User: The target is an acetyltransferase from Paenibacillus.

Target sequence: MEGISPEFQQRFSTFGPGSLIVLKTDINCPEKVAIGRNVLIQENSWFTVVHPGKEEPPAISIGDGCSCSRNLIITAANSVTLEDNVIVGPDVYIADTNHQYRQIGIPIRDQWITTASHQVRIGAGSELGAHCVVVGNVTIGKGCRVTPNSVVTRDLPDYCIAAGNPARVVNVYDPEAGVWQLPGEG

Starting nanobody: QVQLVESGGGLVQPGGSLRLSCAASGFTSSFYSAGWYRQAPGKQRELVARFINGEDIDYADSVKGRFTISGDNAKNTVYLQMNSLKPEDTAVYYCNAIVPSRERPGALRAYWGQGTQVTVSS

Structure prediction before any mutation:
Amino acid sequence: MEGISPEFQQRFSTFGPGSLIVLKTDINCPEKVAIGRNVLIQENSWFTVVHPGKEEPPAISIGDGCSCSRNLIITAANSVTLEDNVIVGPDVYIADTNHQYRQIGIPIRDQWITTASHQVRIGAGSELGAHCVVVGNVTIGKGCRVTPNSVVTRDLPDYCIAAGNPARVVNVYDPEAGVWQLPGEG
Amino acid sequence: QVQLVESGGGLVQPGGSLRLSCAASGFTSSFYSAGWYRQAPGKQRELVARFINGEDIDYADSVKGRFTISGDNAKNTVYLQMNSLKPEDTAVYYCNAIVPSRERPGALRAYWGQGTQVTVSS
Repeated sequence: MEGISPEFQQRFSTFGPGSLIVLKTDINCPEKVAIGRNVLIQENSWFTVVHPGKEEPPAISIGDGCSCSRNLIITAANSVTLEDNVIVGPDVYIADTNHQYRQIGIPIRDQWITTASHQVRIGAGSELGAHCVVVGNVTIGKGCRVTPNSVVTRDLPDYCIAAGNPARVVNVYDPEAGVWQLPGEG
Repeated sequence: QVQLVESGGGLVQPGGSLRLSCAASGFTSSFYSAGWYRQAPGKQRELVARFINGEDIDYADSVKGRFTISGDNAKNTVYLQMNSLKPEDTAVYYCNAIVPSRERPGALRAYWGQGTQVTVSS
């Protein structure tokens, strides 16, 4: 597998040692992308920064030890963050933005995307299964497992299993009781 | 294939006005996002104005009250009305737009125009 060149790596806000982004990739603004240490991103990644420039902070941040499979798409208008040791399955789509839809009589394709204040954060040690979608203004807690083909549009608490479209918590760890429980108690 | 073409630049006296246009060609998809940036010699490219949410617009402080961004998203055209121009506004002005990728379904692609020169001098 061939990775991005050292010259291209130097354009990134941060590109940590031991990390590999496998060609082919499309990254429009590496200057706003931060890659931690020992990160693997498999082929056909596509990272789009909606508001290019060199201002801090980075729009896309991938923490130490993250492993992302093939065909990852990330669109960031403000901030998309994968914290340390996140695993991403193939064909995952992550975006902190959507089209607006409220103008009656105007096709949605002709309404602006929302680029204000939304962000996506995926907590440390979590896993996104194959073909997951995470879109909008979403925080997924640490240690979560999102099963394949799920669509996450709402926050998920720490240490949960979530599934479906829209994704719902199907198990959650209760630290007081020291057990995993069905949702509905909290 | 999408090309962005800026027009409307030129030489103008301090206090004058210019209207820049940015038109897409070769692609029929509406812009998802668009903005104007500028670069003076020896300086980094900087934001001038961009759309952020509906009618909310992010203007650089140095141009607030003097410049107005507008657009016809259905026609893939973005404008920058520049009033009360100052010598400090001298720069190459670039249009940036975000549209759907034709190469990767579901992804977005960013385009930059080639720039149009604005020179403000007496």

Expert: All structures and outcomes here are a model's predictions, plausible but untested by experiment.

User: What happens with S30Q and I52W?

Expert: The modelled interaction gets much weaker. In the starting binder, Ser30 in CDR1 hydrogen-bonds to target Asp110, and the backbone of Ile52 in CDR2 bonds to target Thr115. Larger side chains may disturb these bonds, but the mutant cannot be placed reliably, so the cause is uncertain.

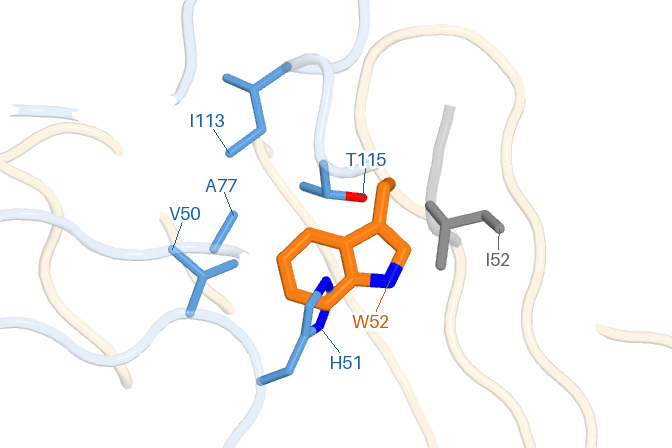
I52W overlaid on the earlier pose near target Val50, His51 and Thr115, with the old side chain gray, the new one orange and target residues blue. Throughout, dashed lines are the polar contacts of just the one model drawn; only those that persist from model to model count as bonds in the text.

User: And Y32W with N53S?

Expert: This pair is predicted to be helpful and becomes the baseline. In CDR1, Trp32 keeps tyrosine's packing against target His99 and Ile113 and adds Asn98, plausibly through its larger ring, though the backbone bond to Ile113 goes. CDR2 position 53 only grazes the target either way. Binder Ile52 gains contact with target His51 and loses a bond to Thr115. Neither mutation can be credited alone.

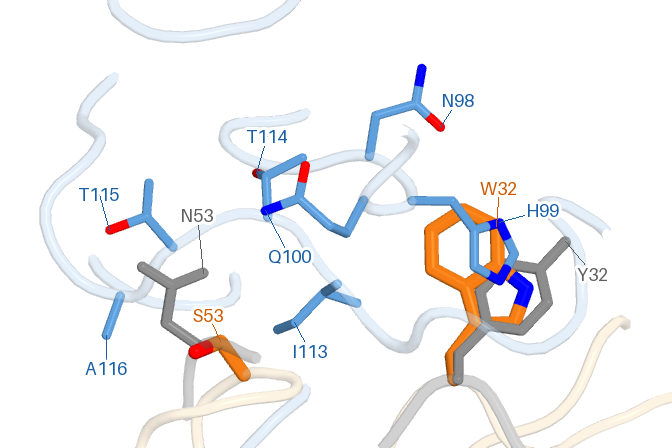
Y32W and N53S beside target Asn98, His99, Ile113 and Thr115.

User: What about F31M, F51Y, R104Y and L108Q?

Expert: The mutant is far inferior by the score, with no dependable pose. In the baseline's CDR3, Arg104 bonds to the backbone of target Asn44 and Asn71, and Leu108 rests on target Thr48. Tyrosine probably cannot reproduce arginine's bonds, but the changes to binder Phe31 and Phe51, near target Trp112, could also matter.

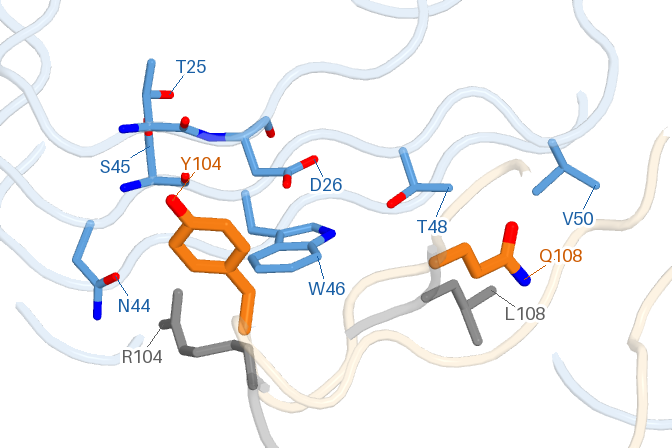
R104Y and L108Q overlaid on the earlier pose, near target Asn44, Trp46 and Thr48.

User: How do F51L and A110E fare?

Expert: The modelled interaction gets stronger, and both are carried forward. Leu51 in CDR2 lies against target Trp112 as phenylalanine did, so that contact needs no ring. In CDR3, Glu110 adds a hydrogen bond to target Asn28, which alanine's methyl cannot offer, and reaches Pro52. Binder Ser33 and Arg50 also gain bonds to the backbone of target Val50, while a few other contacts lapse, so the benefit may be distributed.

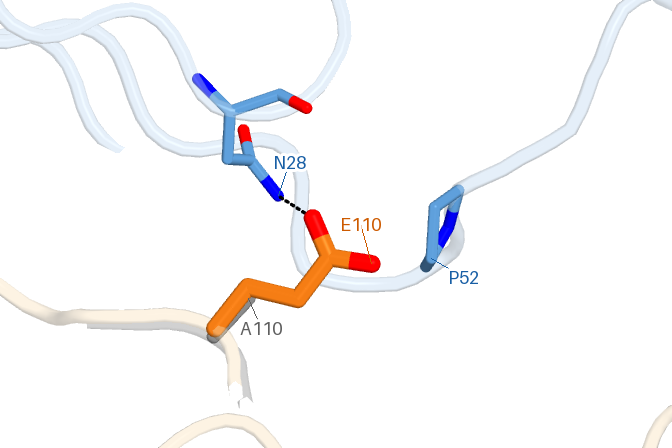
A110E beside target Asn28 and Pro52.

User: What do S29G, N96M, R102E and E110D do?

Expert: They are superior by the score, giving a new baseline. In CDR3, Met96 packs against target Pro52, which asparagine only brushed; a flexible, nonpolar chain plausibly suits that ring. Binder Asp110 still touches target Asn28 but loses the hydrogen bond, and binder positions 29 and 102 make no lasting contact. Elsewhere, binder Arg50 gains a salt bridge to target Glu55, and framework Gln44 bonds to target Lys54. No single mutation is isolated.

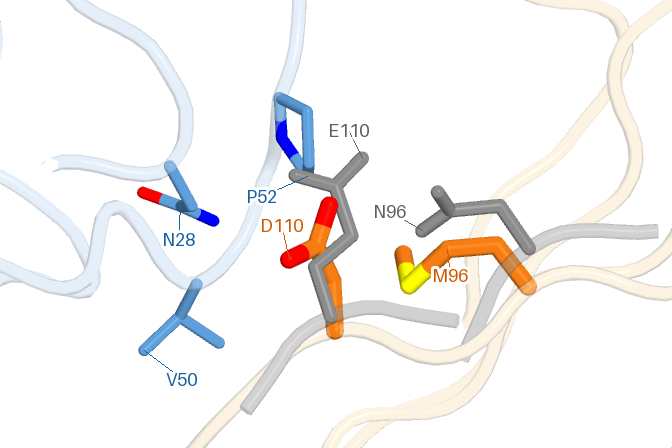
E110D and N96M with target Asn28, Val50 and Pro52.

User: And F31Y, A34V, G106F and D110F?

Expert: These are predicted to be very harmful. Baseline Phe31 and Ala34 in CDR1 sit against target Trp112, while Gly106 in CDR3 skims target Ile73 and Tyr93. Every replacement adds bulk, so crowding is possible, but there is no trustworthy pose to confirm it.

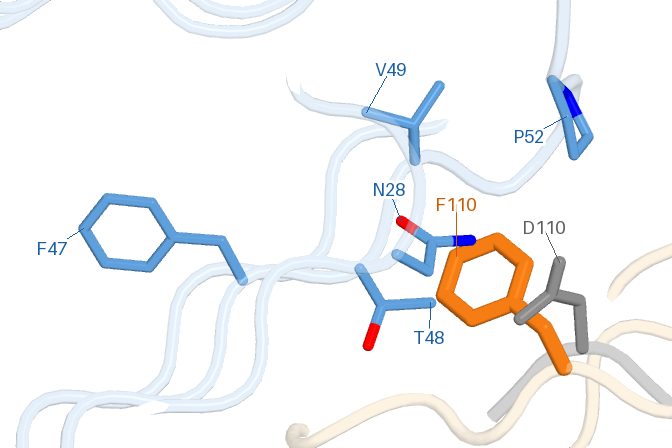
D110F overlaid on the earlier pose, near target Asn28, Val49 and Pro52.

User: What about F31L with I98A?

Expert: The modelled interaction weakens sharply, and the binder's placement becomes uncertain. Its Phe31 packed against target Trp112, and its Ile98, in CDR3, against target Val50. Shrinking both probably removes useful hydrophobic surface.

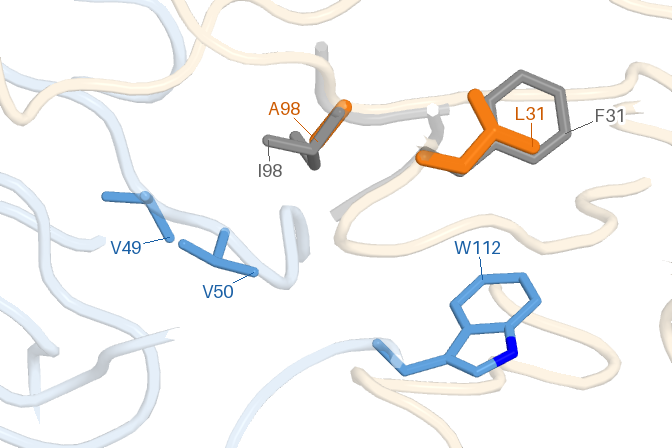
F31L and I98A overlaid on the earlier pose, with target Val49, Val50 and Trp112.

User: How about I52L and A107I?

Expert: This mutant is inferior by the score. Binder residue 52 still meets target His51 and Ala116, and CDR3 residue 107 still meets target Trp46 and Ile73. However, binder Arg104 loses its bond and packing with target Asn71. The bulkier Ile107 may nudge its loop, though a contribution from I52L cannot be excluded.

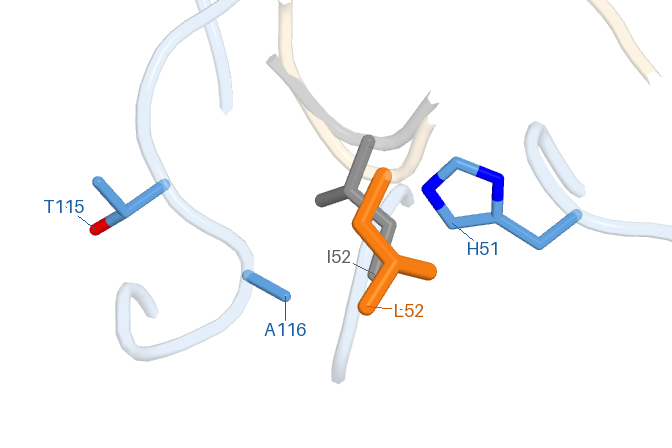
I52L beside target His51, Thr115 and Ala116.

User: What comes of F31K, I52S, S101R and R109S?

Expert: The set is predicted to be highly harmful, and no reliable pose emerges. It makes two hydrophobic contact residues polar, enlarges CDR3 Ser101 beside target Trp46, and removes binder Arg109, the salt-bridge partner of target Asp26. Any of these could contribute.

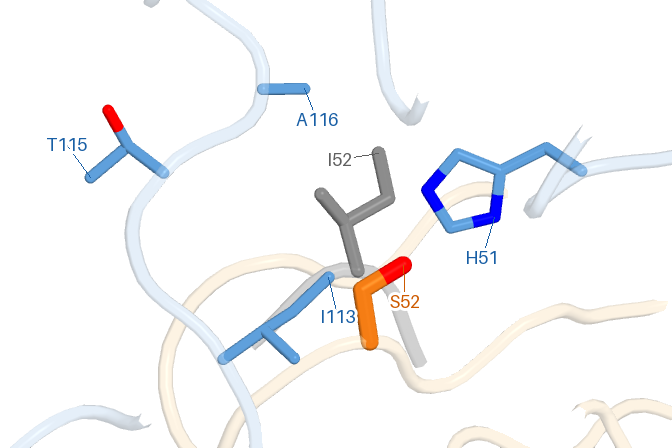
I52S overlaid on the earlier pose, near target His51, Thr115 and Ala116.

User: And L51F with P105L?

Expert: The modelled interaction becomes far weaker, without a settled pose. Binder Phe51 fitted against target Trp112 in earlier designs, which casts suspicion on P105L. Pro105 hardly contacts target Ile73, but its rigid ring may shape CDR3. That remains an inference, since both positions change.

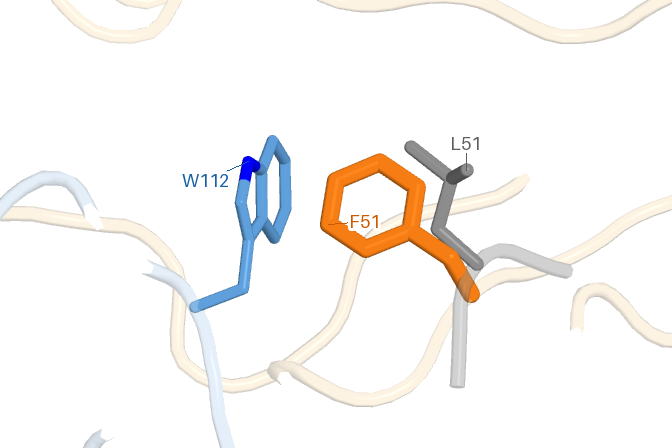
L51F overlaid on the earlier pose, beside target Trp112.

User: What is the effect of S33Q and L51T?

Expert: They are predicted to be harmful. Gln33 in CDR1 gains packing and a hydrogen bond with target Val50, and binder Thr51 still touches target Trp112. Yet binder Ser30 loses its bonds to target Arg109 and Asp110, as framework Tyr37 does with target Pro52. Those losses may outweigh the gains, and polar threonine may suit the indole less than leucine does.

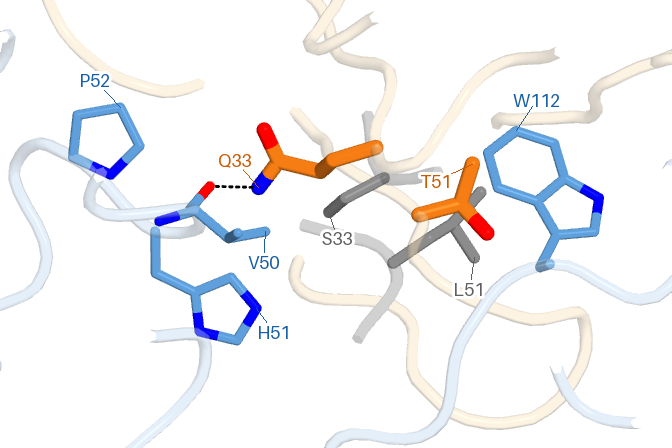
S33Q and L51T with target Val50, His51, Pro52 and Trp112.

User: How do A34M and D110Y compare?

Expert: By the score, they are far inferior to the baseline. Binder Met34 keeps contact with target Trp112, and binder Tyr110 adds a bond to the backbone of target Asn28. Meanwhile, binder Ser30 switches from target Arg109 and Asp110 to His99, and framework Tyr37 loses its bond to target Pro52. Added bulk may shift the binder, but the contacts do not explain so large a drop.

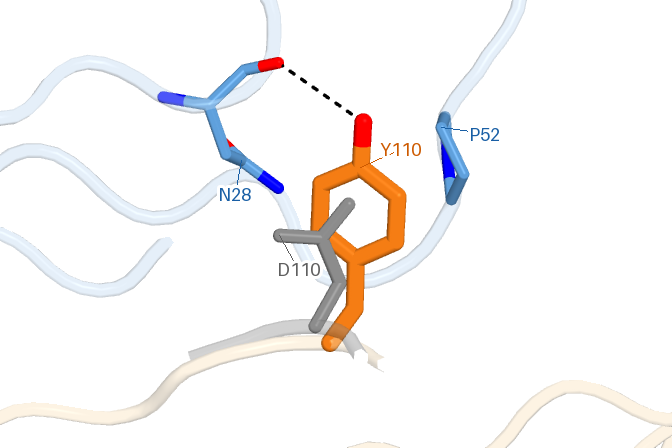
D110Y beside target Asn28 and Pro52.

User: What about S30Y and I52W?

Expert: The modelled interaction is much weaker, and the arrangement is unclear. Large rings replace binder Ser30, which bonded to target Arg109 and Asp110, and binder Ile52, which lay against target His51 and Ala116. Space may be limited, but both mutants containing Trp52 also change position 30, so the effects cannot be separated.

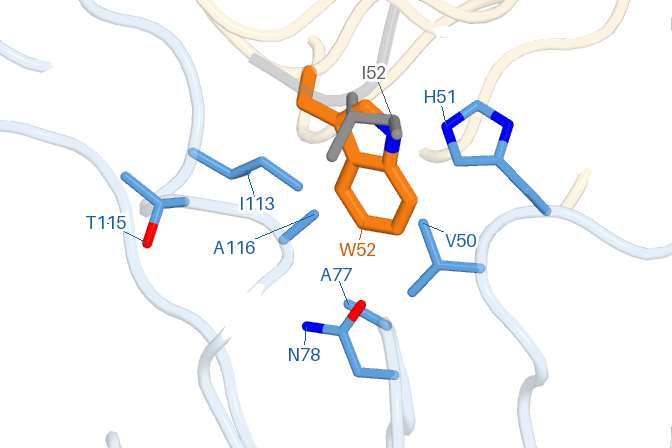
I52W among target Val50, His51, Thr115 and Ala116.

User: And S101R, R104Y, A107V and L108V?

Expert: These CDR3 mutations are predicted to be very harmful. Binder positions 101, 107 and 108 keep most of their contacts, although Val108 no longer packs against target Thr48. Binder Tyr104 makes no steady contact, giving up arginine's bonds to target Asn44 and Asn71 and its packing along Trp46, Asn71 and Ile73. That is the likeliest cause, though it is not isolated.

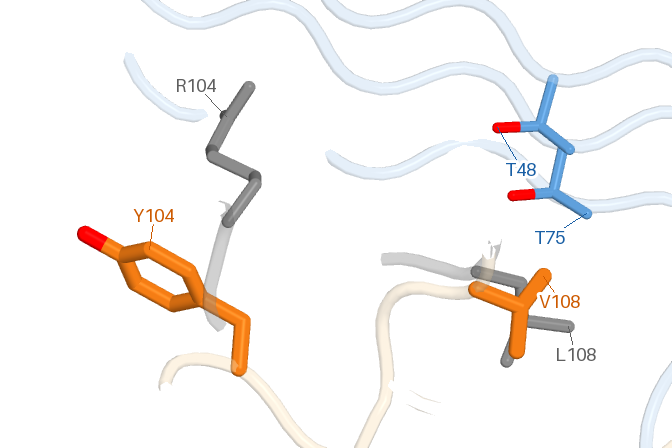
R104Y and L108V near target Thr48 and Thr75, with the old binder overlaid on the new pose.

User: What happens with W32L and S101W?

Expert: The mutant is far inferior by the score and cannot be positioned with confidence. Binder Trp32 spanned target Asn98, His99 and Ile113, which leucine may be too small to cover. Tryptophan at binder position 101 may also crowd target Trp46.

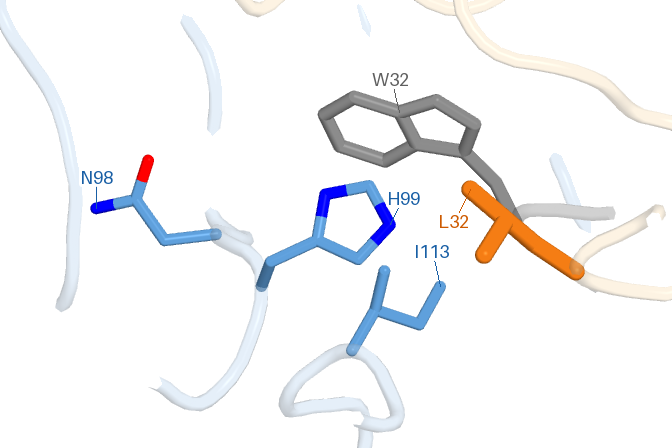
W32L beside target Asn98, His99 and Ile113.

User: Which design is best overall, and what does this target want?

Expert: The best carries S29G, Y32W, F51L, N53S, N96M, R102E and A110D. It is far superior to the start by the score, with a confidently predicted interface.

Final nanobody: QVQLVESGGGLVQPGGSLRLSCAASGFTGSFWSAGWYRQAPGKQRELVARLISGEDIDYADSVKGRFTISGDNAKNTVYLQMNSLKPEDTAVYYCMAIVPSEERPGALRDYWGQGTQVTVSS

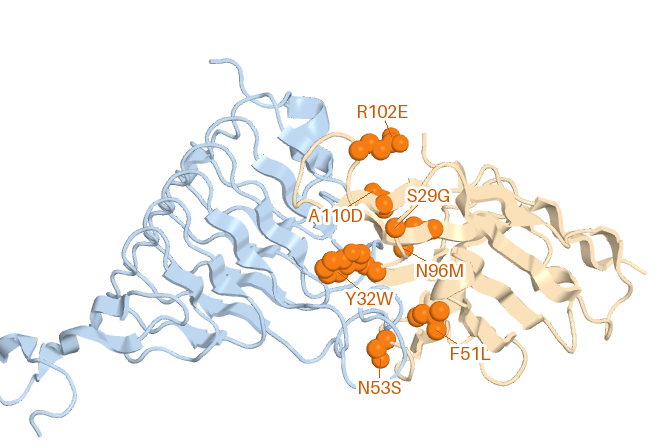
The final complex, with the target pale blue, the binder pale orange and side chains that differ from the start as orange spheres.

The predictions favor hydrophobic packing from CDR1 and CDR2: binder Phe31, Ala34 and Leu51 around target Trp112, a broad ring at binder position 32 against target His99 and Ile113, and binder Ile52 against target His51. Polar support comes from binder Ser30, bonding to target Arg109 and Asp110, and binder Arg50, pairing with target Glu55.

In CDR3, they favor nonpolar Met96 and Ile98 against target Pro52 and Val50, small residues at 101 and 107 beside target Trp46, and Leu108 on target Thr48. The same loop does best with Arg104 reaching the target backbone, Arg109 pairing with target Asp26, and an acidic residue at 110 beside target Asn28.

They disfavor replacing those arginines or binder Pro105, trimming the hydrophobic contacts at binder positions 31, 32 and 98, and adding bulk at 30, 34, 52, 101 or 107, or a ring at 110. Because the mutations come in groups, each single-position preference remains an inference.